Biochemist: The target is an intracellular proteinase inhibitor BsuPI domain-containing protein.

Target sequence: MLDATLAATATDDGIALSLRIENPGPEPVTLDFRTGQRAEFTAYPAAEEGEGSDADRTDPVWRDGAGRMFTQALGSETVASGESVGYEGKWRDPPPGTYRIVGEVTATDRDVRAETVVDLG

Starting nanobody sequence: EVQLVESGGGVVQPGGSLRLSCAASGFTFSSYPMSWVRQAPGKGPEWVSSISSSGKWTLYADSVKGRFTISRDNSKNTLYLQMNSLRPEDTALYYCAKEGFFPGNREYSSQGTLVTVSS

Structure prediction before any mutation:
Amino acid sequence: MLDATLAATATDDGIALSLRIENPGPEPVTLDFRTGQRAEFTAYPAAEEGEGSDADRTDPVWRDGAGRMFTQALGSETVASGESVGYEGKWRDPPPGTYRIVGEVTATDRDVRAETVVDLG
Amino acid sequence: EVQLVESGGGVVQPGGSLRLSCAASGFTFSSYPMSWVRQAPGKGPEWVSSISSSGKWTLYADSVKGRFTISRDNSKNTLYLQMNSLRPEDTALYYCAKEGFFPGNREYSSQGTLVTVSS
Repeated sequence: MLDATLAATATDDGIALSLRIENPGPEPVTLDFRTGQRAEFTAYPAAEEGEGSDADRTDPVWRDGAGRMFTQALGSETVASGESVGYEGKWRDPPPGTYRIVGEVTATDRDVRAETVVDLG
Repeated sequence: EVQLVESGGGVVQPGGSLRLSCAASGFTFSSYPMSWVRQAPGKGPEWVSSISSSGKWTLYADSVKGRFTISRDNSKNTLYLQMNSLRPEDTALYYCAKEGFFPGNREYSSQGTLVTVSS
């Protein structure tokens, strides 16, 4: 079982993102990938107060992988016991607003993700 | 050596306001994003807000949006957090932090400044 943490910070040209995947378990975990992409970062409009999460039913306002080219080669990455890996994304020139940002590995057989809600002023 | 010294904490009633300051030295302040992070008793650190190196962009955690305002004065090497409409759940030790090359890779002050929101 892998633990995911998503961190965000303001930079002068946008929002920098880091997804950290940590293996607290006793055995190595292998992530398998269909392309050169390792992680995806997606921003959604934040839900109104009191509403449940509805990420799968709203269109994102930004996706880091959109318009990018990735190799079509299979790949893998193994996270040893007690170790972690990091993946980075960047949302350049985002409009001001409140966003729910989801970071996830693009591995074929695992749902490893984290999210954060930020207000960009 | 990076040095960050906070001030401005105190005891305030719910609905009140405080302004925190963070004096920075030992690095080129204007070249780095800065953050405020807080830690409530018995809990882990919680990121509150970040500001870009020039001050052009700010980010806030959803829990403080509309109530807190981060700012910086690069000519004075000082970071600020204006906290309005304070709630009991804002009670925490507040730290300023210099952001590293990657988000979440922060250098913190050693002490922080205590904010207590209590009736």

All structures and outcomes here are computed predictions, with no binding measurements behind them.

Numbering each chain sequentially, what happens with p.Leu59Gly and p.Pro103Trp in the nanobody?

Structural biologist: The variant ranks far lower than the start. Leu59, on the strand after the CDR2 loop, originally sits against target Ala8, Thr9, Ile15, Val118 and Leu120, while Pro103 in CDR3 covers target Ala7 to Thr9 and Ala16 to Ser18. No reliable binding position is predicted afterward. Glycine probably empties a hydrophobic patch, though the bulky tryptophan could also contribute.

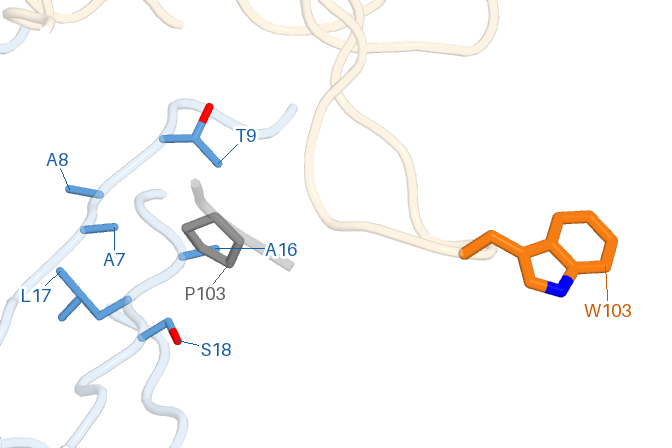
The p.Pro103Trp change is overlaid on the starting pose near target Thr9 and Leu17, with the old side chain gray, the new one orange and target residues blue. These views use one predicted model apiece and draw its polar contacts as dashes; a bond that most other predictions lack is treated as absent in the text.

Biochemist: What about p.Gly104Ser with p.Arg106His in CDR3?

Structural biologist: The predicted effect is negative. Gly104 has no consistent partner and Arg106 only grazes target Ala8, so their contacts don't explain why the variant's placement becomes uncertain.

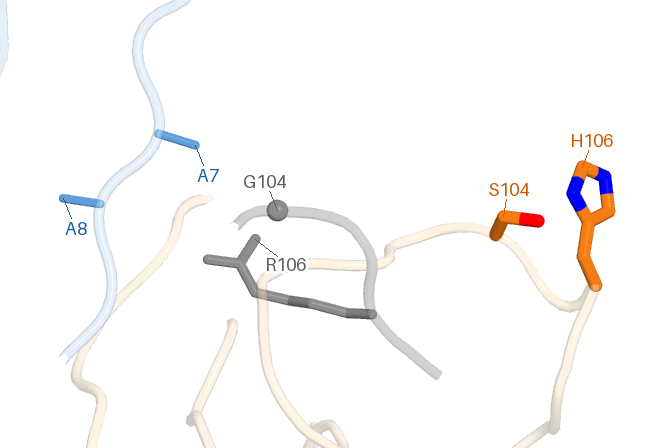
The p.Gly104Ser and p.Arg106His changes are overlaid on the starting pose near target Ala7 and Ala8.

Biochemist: And p.Trp57His with p.Leu59Thr?

Structural biologist: That pair ranks far lower. In the parent sequence, the best design so far, Trp57 of CDR2 lies against target Asp12 and Leu120 and hydrogen-bonds to the Asp12 backbone. The variant has no dependable docking arrangement. Both replacements are smaller and more polar, so lost nonpolar surface is a plausible cause.

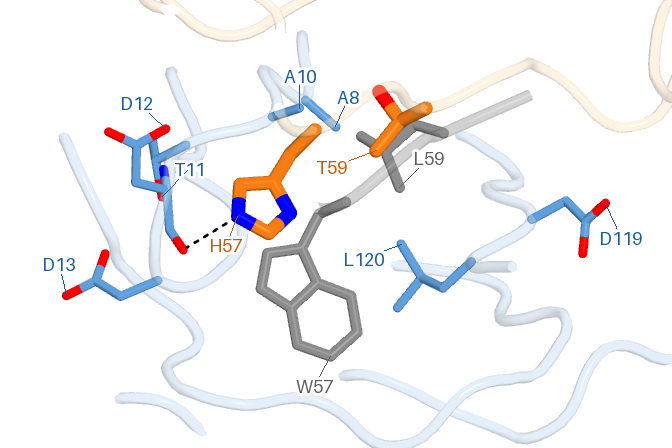
The p.Trp57His and p.Leu59Thr changes appear with target Ala8, Asp12 and Leu120.

Biochemist: How does p.Ser53Thr in CDR2 fare?

Structural biologist: It ranks lower. Ser53 hydrogen-bonds to target Asp12. Threonine keeps the hydroxyl, but its extra methyl may crowd the loop; the modelled complex is too uncertain to tell.

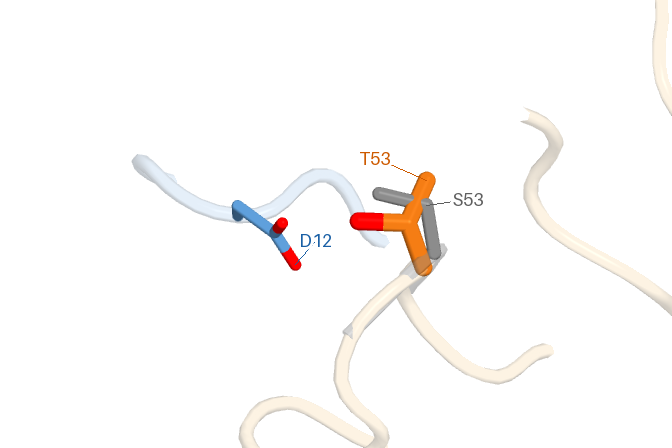
The p.Ser53Thr change is superimposed on the starting pose beside target Asp12.

Biochemist: What does p.Phe102Pro do in CDR3?

Structural biologist: The predicted effect is strongly positive, and this becomes the parent sequence. Proline rests against target Glu88 as phenylalanine did, and the binder's Phe101 now joins it there. Because proline restricts the backbone, it may hold the loop in a shape that presents both residues to the target.

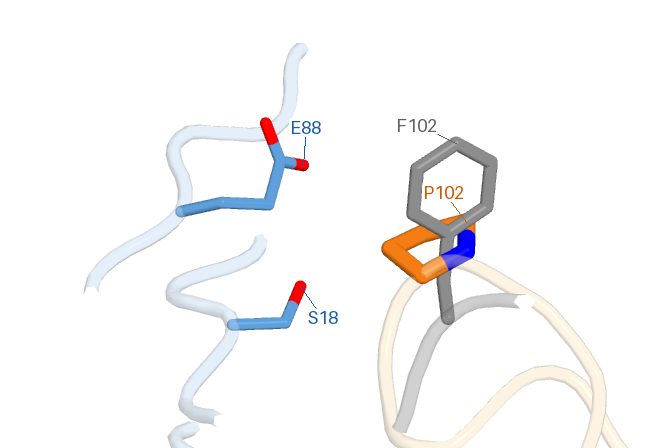
The p.Phe102Pro change is shown with target Ser18 and Glu88.

Biochemist: What about p.Ser52Thr in CDR2?

Structural biologist: It ranks far below the new parent sequence. Ser52 nestles against target Ala10, Thr11 and Asp12 and hydrogen-bonds to that aspartate. The threonine variant cannot be placed reliably, suggesting little room for even one added methyl.

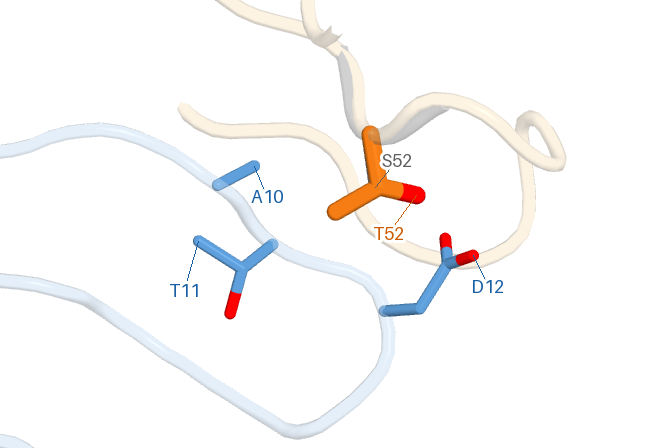
The p.Ser52Thr change is overlaid on the parent pose by target Ala10, Thr11 and Asp12.

Biochemist: And p.Leu59Arg?

Structural biologist: Its predicted effect is strongly negative. Leucine covers the largely nonpolar patch around target Ile15, Val118 and Leu120, whereas arginine yields no trustworthy complex. Burying a long, charged side chain there is probably costly.

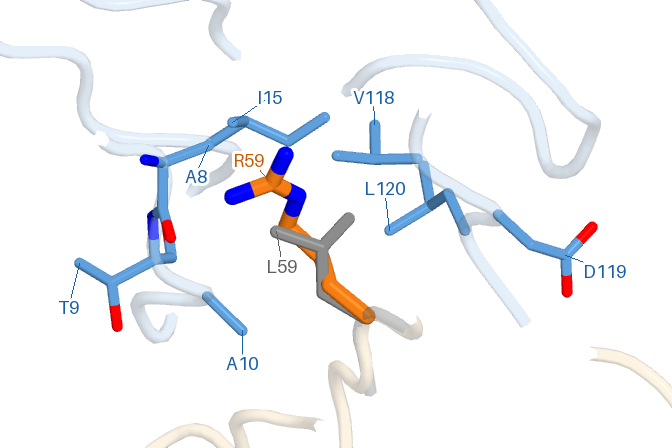
The p.Leu59Arg change is laid onto the parent pose among target Ile15, Val118 and Leu120.

Biochemist: How do p.Ser35Lys and p.Ser52Tyr do together?

Structural biologist: They rank far lower. Ser35, just after the CDR1 loop, only brushes target Thr9, while Ser52 fits closely against the target's Asp12 loop. Either larger residue might obstruct the approach, and the variant's contacts are unresolved.

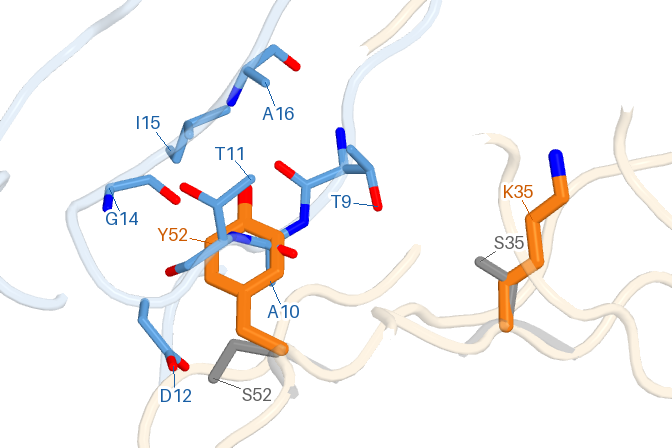
The p.Ser35Lys and p.Ser52Tyr changes are overlaid on the parent pose near target Thr9 to Asp12.

Biochemist: What about p.Ser52Tyr alone?

Structural biologist: That also ranks far lower, so the lysine isn't needed for a large drop. No convincing interface replaces the old one. The ring probably cannot fit where serine reaches target Asp12.

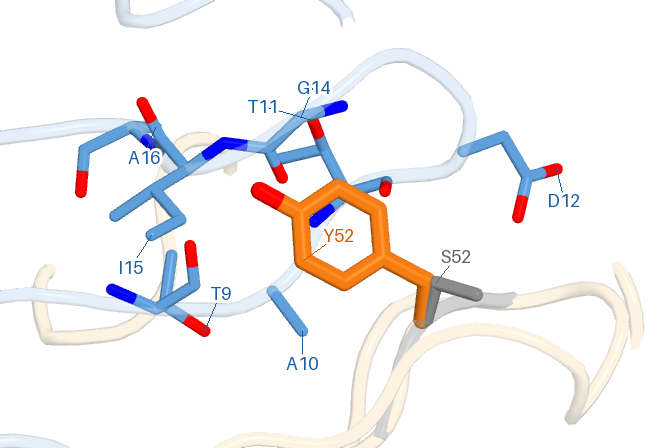
The p.Ser52Tyr change is set on the parent pose near target Ala10, Asp12 and Ile15.

Biochemist: What comes of p.Gly55Leu with p.Gly104Pro?

Structural biologist: A large negative effect is predicted. Gly55 in CDR2 skims target Asp12, and Gly104 in this parent sequence skims target Ala7. Such light contacts don't account for the loss of a defined binding position. One or both loops may need backbone angles that favor glycine.

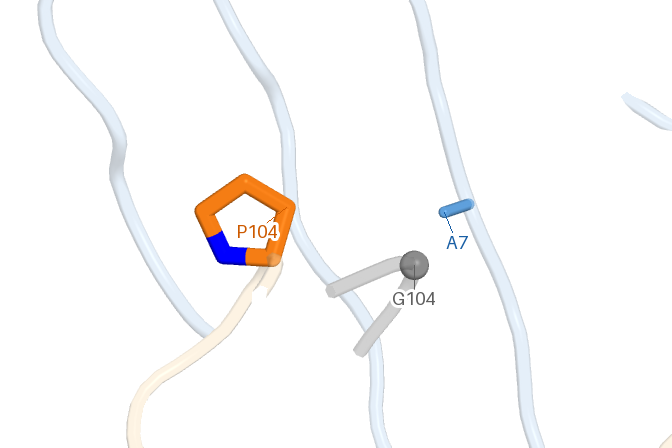
The p.Gly104Pro change is overlaid on the parent pose beside target Ala7.

Biochemist: And p.Phe101Trp with p.Arg106Gly?

Structural biologist: This variant ranks far lower. Beforehand, Phe101 leans on target Glu88 and Arg106 just reaches target Ala8; afterward, the docking is uncertain. A larger ring or a looser backbone could disturb CDR3, but the two effects can't be separated.

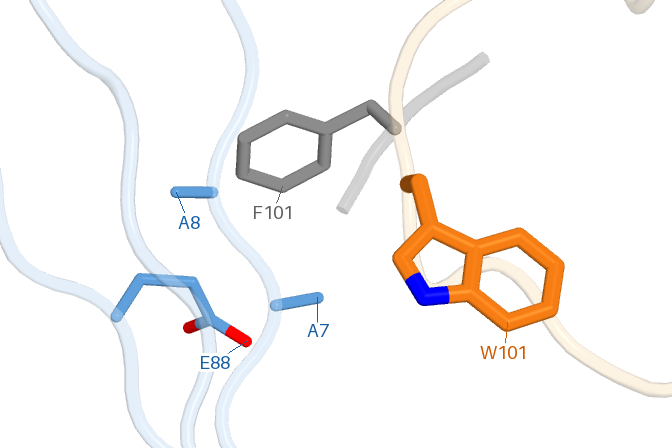
The p.Phe101Trp change is superimposed on the parent pose with target Ala7, Ala8 and Glu88.

Biochemist: How about p.Ser52Met with p.Ser54His?

Structural biologist: The predicted effect is strongly negative. Both CDR2 serines hydrogen-bond to target Asp12, with Ser54 using its backbone as well. Small hydroxyls suit a carboxylate, and bulkier residues probably break up that arrangement, although their own contacts can't be assigned.

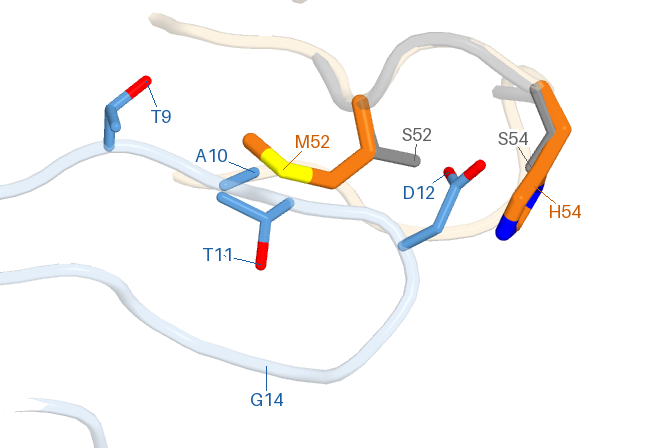
The p.Ser52Met and p.Ser54His changes are laid onto the parent pose around target Thr11 and Asp12.

Biochemist: What happens with p.Ser50Thr and p.Ser52Tyr?

Structural biologist: Together they rank far lower. Ser50, at the base of CDR2, makes only glancing contact with target Ala8 to Ala10, and the variant has no clear placement. Tyr52 alone already causes a large drop, so this says little about Thr50.

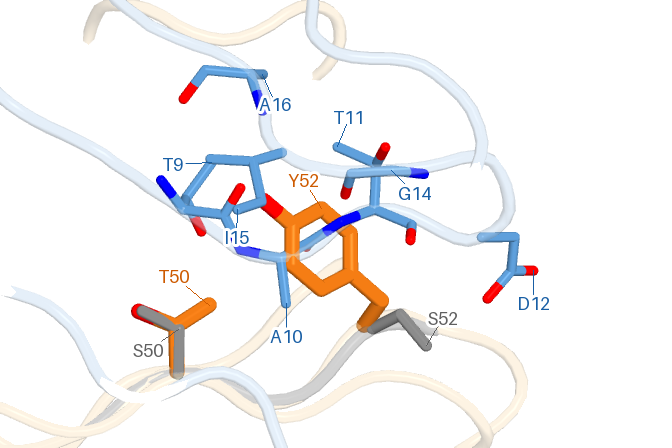
The p.Ser50Thr and p.Ser52Tyr changes are overlaid on the parent pose along target Thr9 to Asp12.

Biochemist: What does p.Pro103Tyr do?

Structural biologist: The ranking is essentially unchanged, so the parent sequence keeps Pro103. Proline contacts target Thr9, Ala16, Leu17 and Ser18. Tyrosine retains Thr9 and Ala16, adds target Thr11 and forms a backbone hydrogen bond with Ser18, but it leaves Leu17, and the binder's Phe101 loses target Glu88. The gains and losses may cancel.

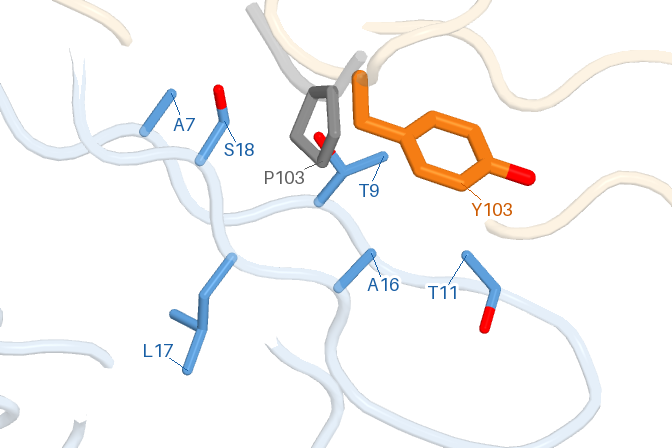
The p.Pro103Tyr change appears with target Thr9, Thr11, Ala16 and Ser18.

Biochemist: And p.Trp57Pro with p.Thr58Lys?

Structural biologist: The pair ranks higher, and both changes enter the parent sequence. Pro57 gives up tryptophan's hydrogen bond but still meets target Asp12 and Leu120, adding Thr11 and Gly14. Lys58 keeps threonine's backbone pairing with target Gly121, while the binder's Asp62 loses its backbone bond to target Val117. A closer fit to the target loop may outweigh the lost bonds, though neither change can be credited alone.

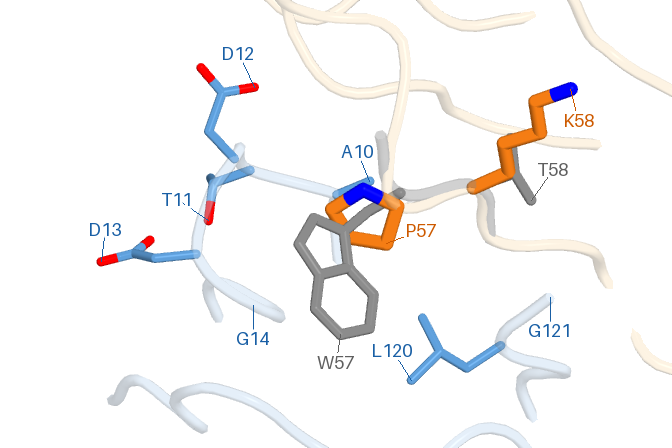
The p.Trp57Pro and p.Thr58Lys changes are shown with target Asp12, Gly14, Leu120 and Gly121.

Biochemist: How does p.Ser52Tyr fare on this background?

Structural biologist: Again it ranks far lower. Serine's snug contact with target Ala10 to Asp12 gives way to an uncertain complex, so the altered CDR2 apparently still has no space for a ring here.

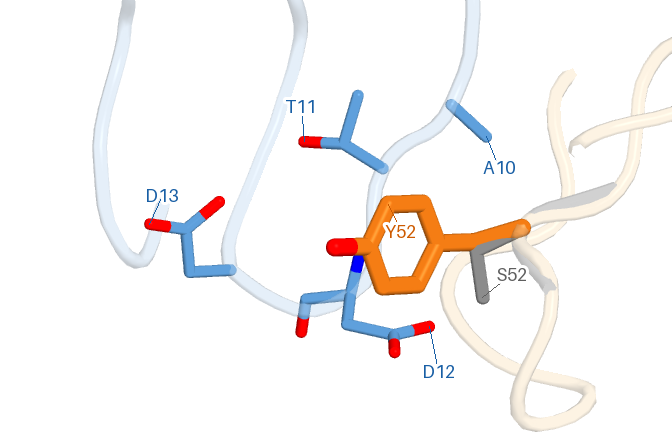
The p.Ser52Tyr change is overlaid on the updated parent pose near target Ala10 to Asp13.

Biochemist: And p.Ser52Thr on the same background?

Structural biologist: The predicted effect remains strongly negative. Threonine could in principle preserve the hydrogen bond to target Asp12, yet no reliable arrangement emerges. Size and shape seem to matter as well as the hydroxyl.

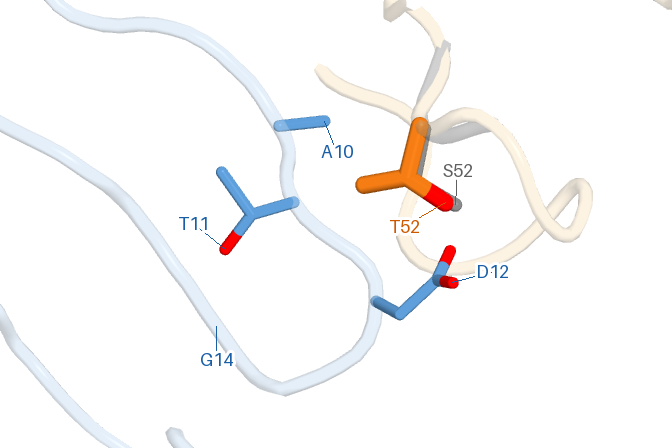
The p.Ser52Thr change is set on the updated parent pose near target Thr11, Asp12 and Gly14.

Biochemist: What about p.Ser53Ala with p.Pro57Tyr?

Structural biologist: The predicted effect is positive, and both are kept. Ala53 loses serine's side-chain hydrogen bond to target Asp12 but retains the backbone one. Tyr57 keeps proline's contacts with target Asp12, Gly14 and Leu120, trades Thr11 for Asp13 and Pro94, and hydrogen-bonds to target Asp93. Its ring and hydroxyl may help by bridging target loops, though alanine's share is unknown.

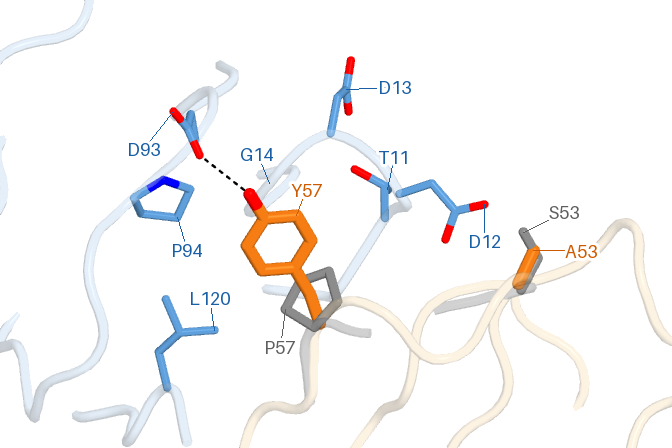
The p.Ser53Ala and p.Pro57Tyr changes appear with target Asp12, Asp93, Pro94 and Leu120.

Biochemist: Which design ranks highest overall?

Structural biologist: That variant, which ranks far above the start and differs from it by p.Ser53Ala, p.Trp57Tyr, p.Thr58Lys and p.Phe102Pro.

Its sequence is: EVQLVESGGGVVQPGGSLRLSCAASGFTFSSYPMSWVRQAPGKGPEWVSSISASGKYKLYADSVKGRFTISRDNSKNTLYLQMNSLRPEDTALYYCAKEGFPPGNREYSSQGTLVTVSS

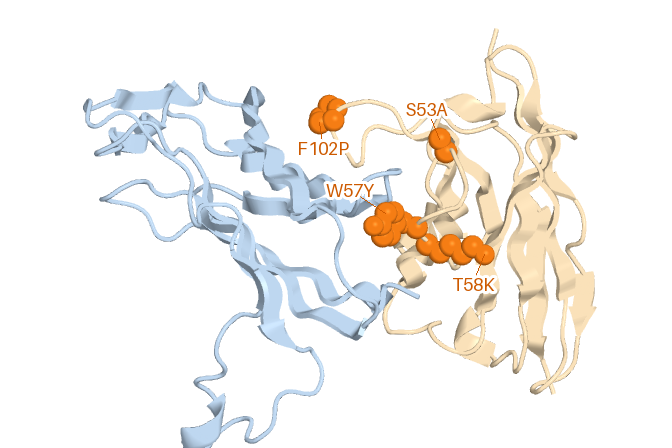
The whole final complex shows the target in pale blue and the binder in pale orange, with side chains that differ from the start as orange spheres.

Biochemist: So what does this target want from a binder?

Structural biologist: The predictions favor small CDR2 residues around target Asp12, with hydrogen bonds from Ser52, Ser54 and the backbone of Ala53. They favor hydrophobic Leu59 over target Ile15, Val118 and Leu120, flanked by backbone bonds from Lys58 and Tyr60 to target Gly121 and Asp119. The binder's Trp47, Asp62 and Lys65 extend that surface, although no variant tests them.

Binder position 57 accepts quite different rings, and the top design uses tyrosine to reach target Asp93 and Pro94. In CDR3, Pro102 beside Phe101 at target Glu88 is the clearest single gain, while position 103 takes proline or tyrosine about equally.

The predictions argue against enlarging Ser52, even to threonine, or putting arginine at 59. Shrinking Leu59 or replacing the loop glycines also looks unfavorable, though that evidence comes only from paired changes.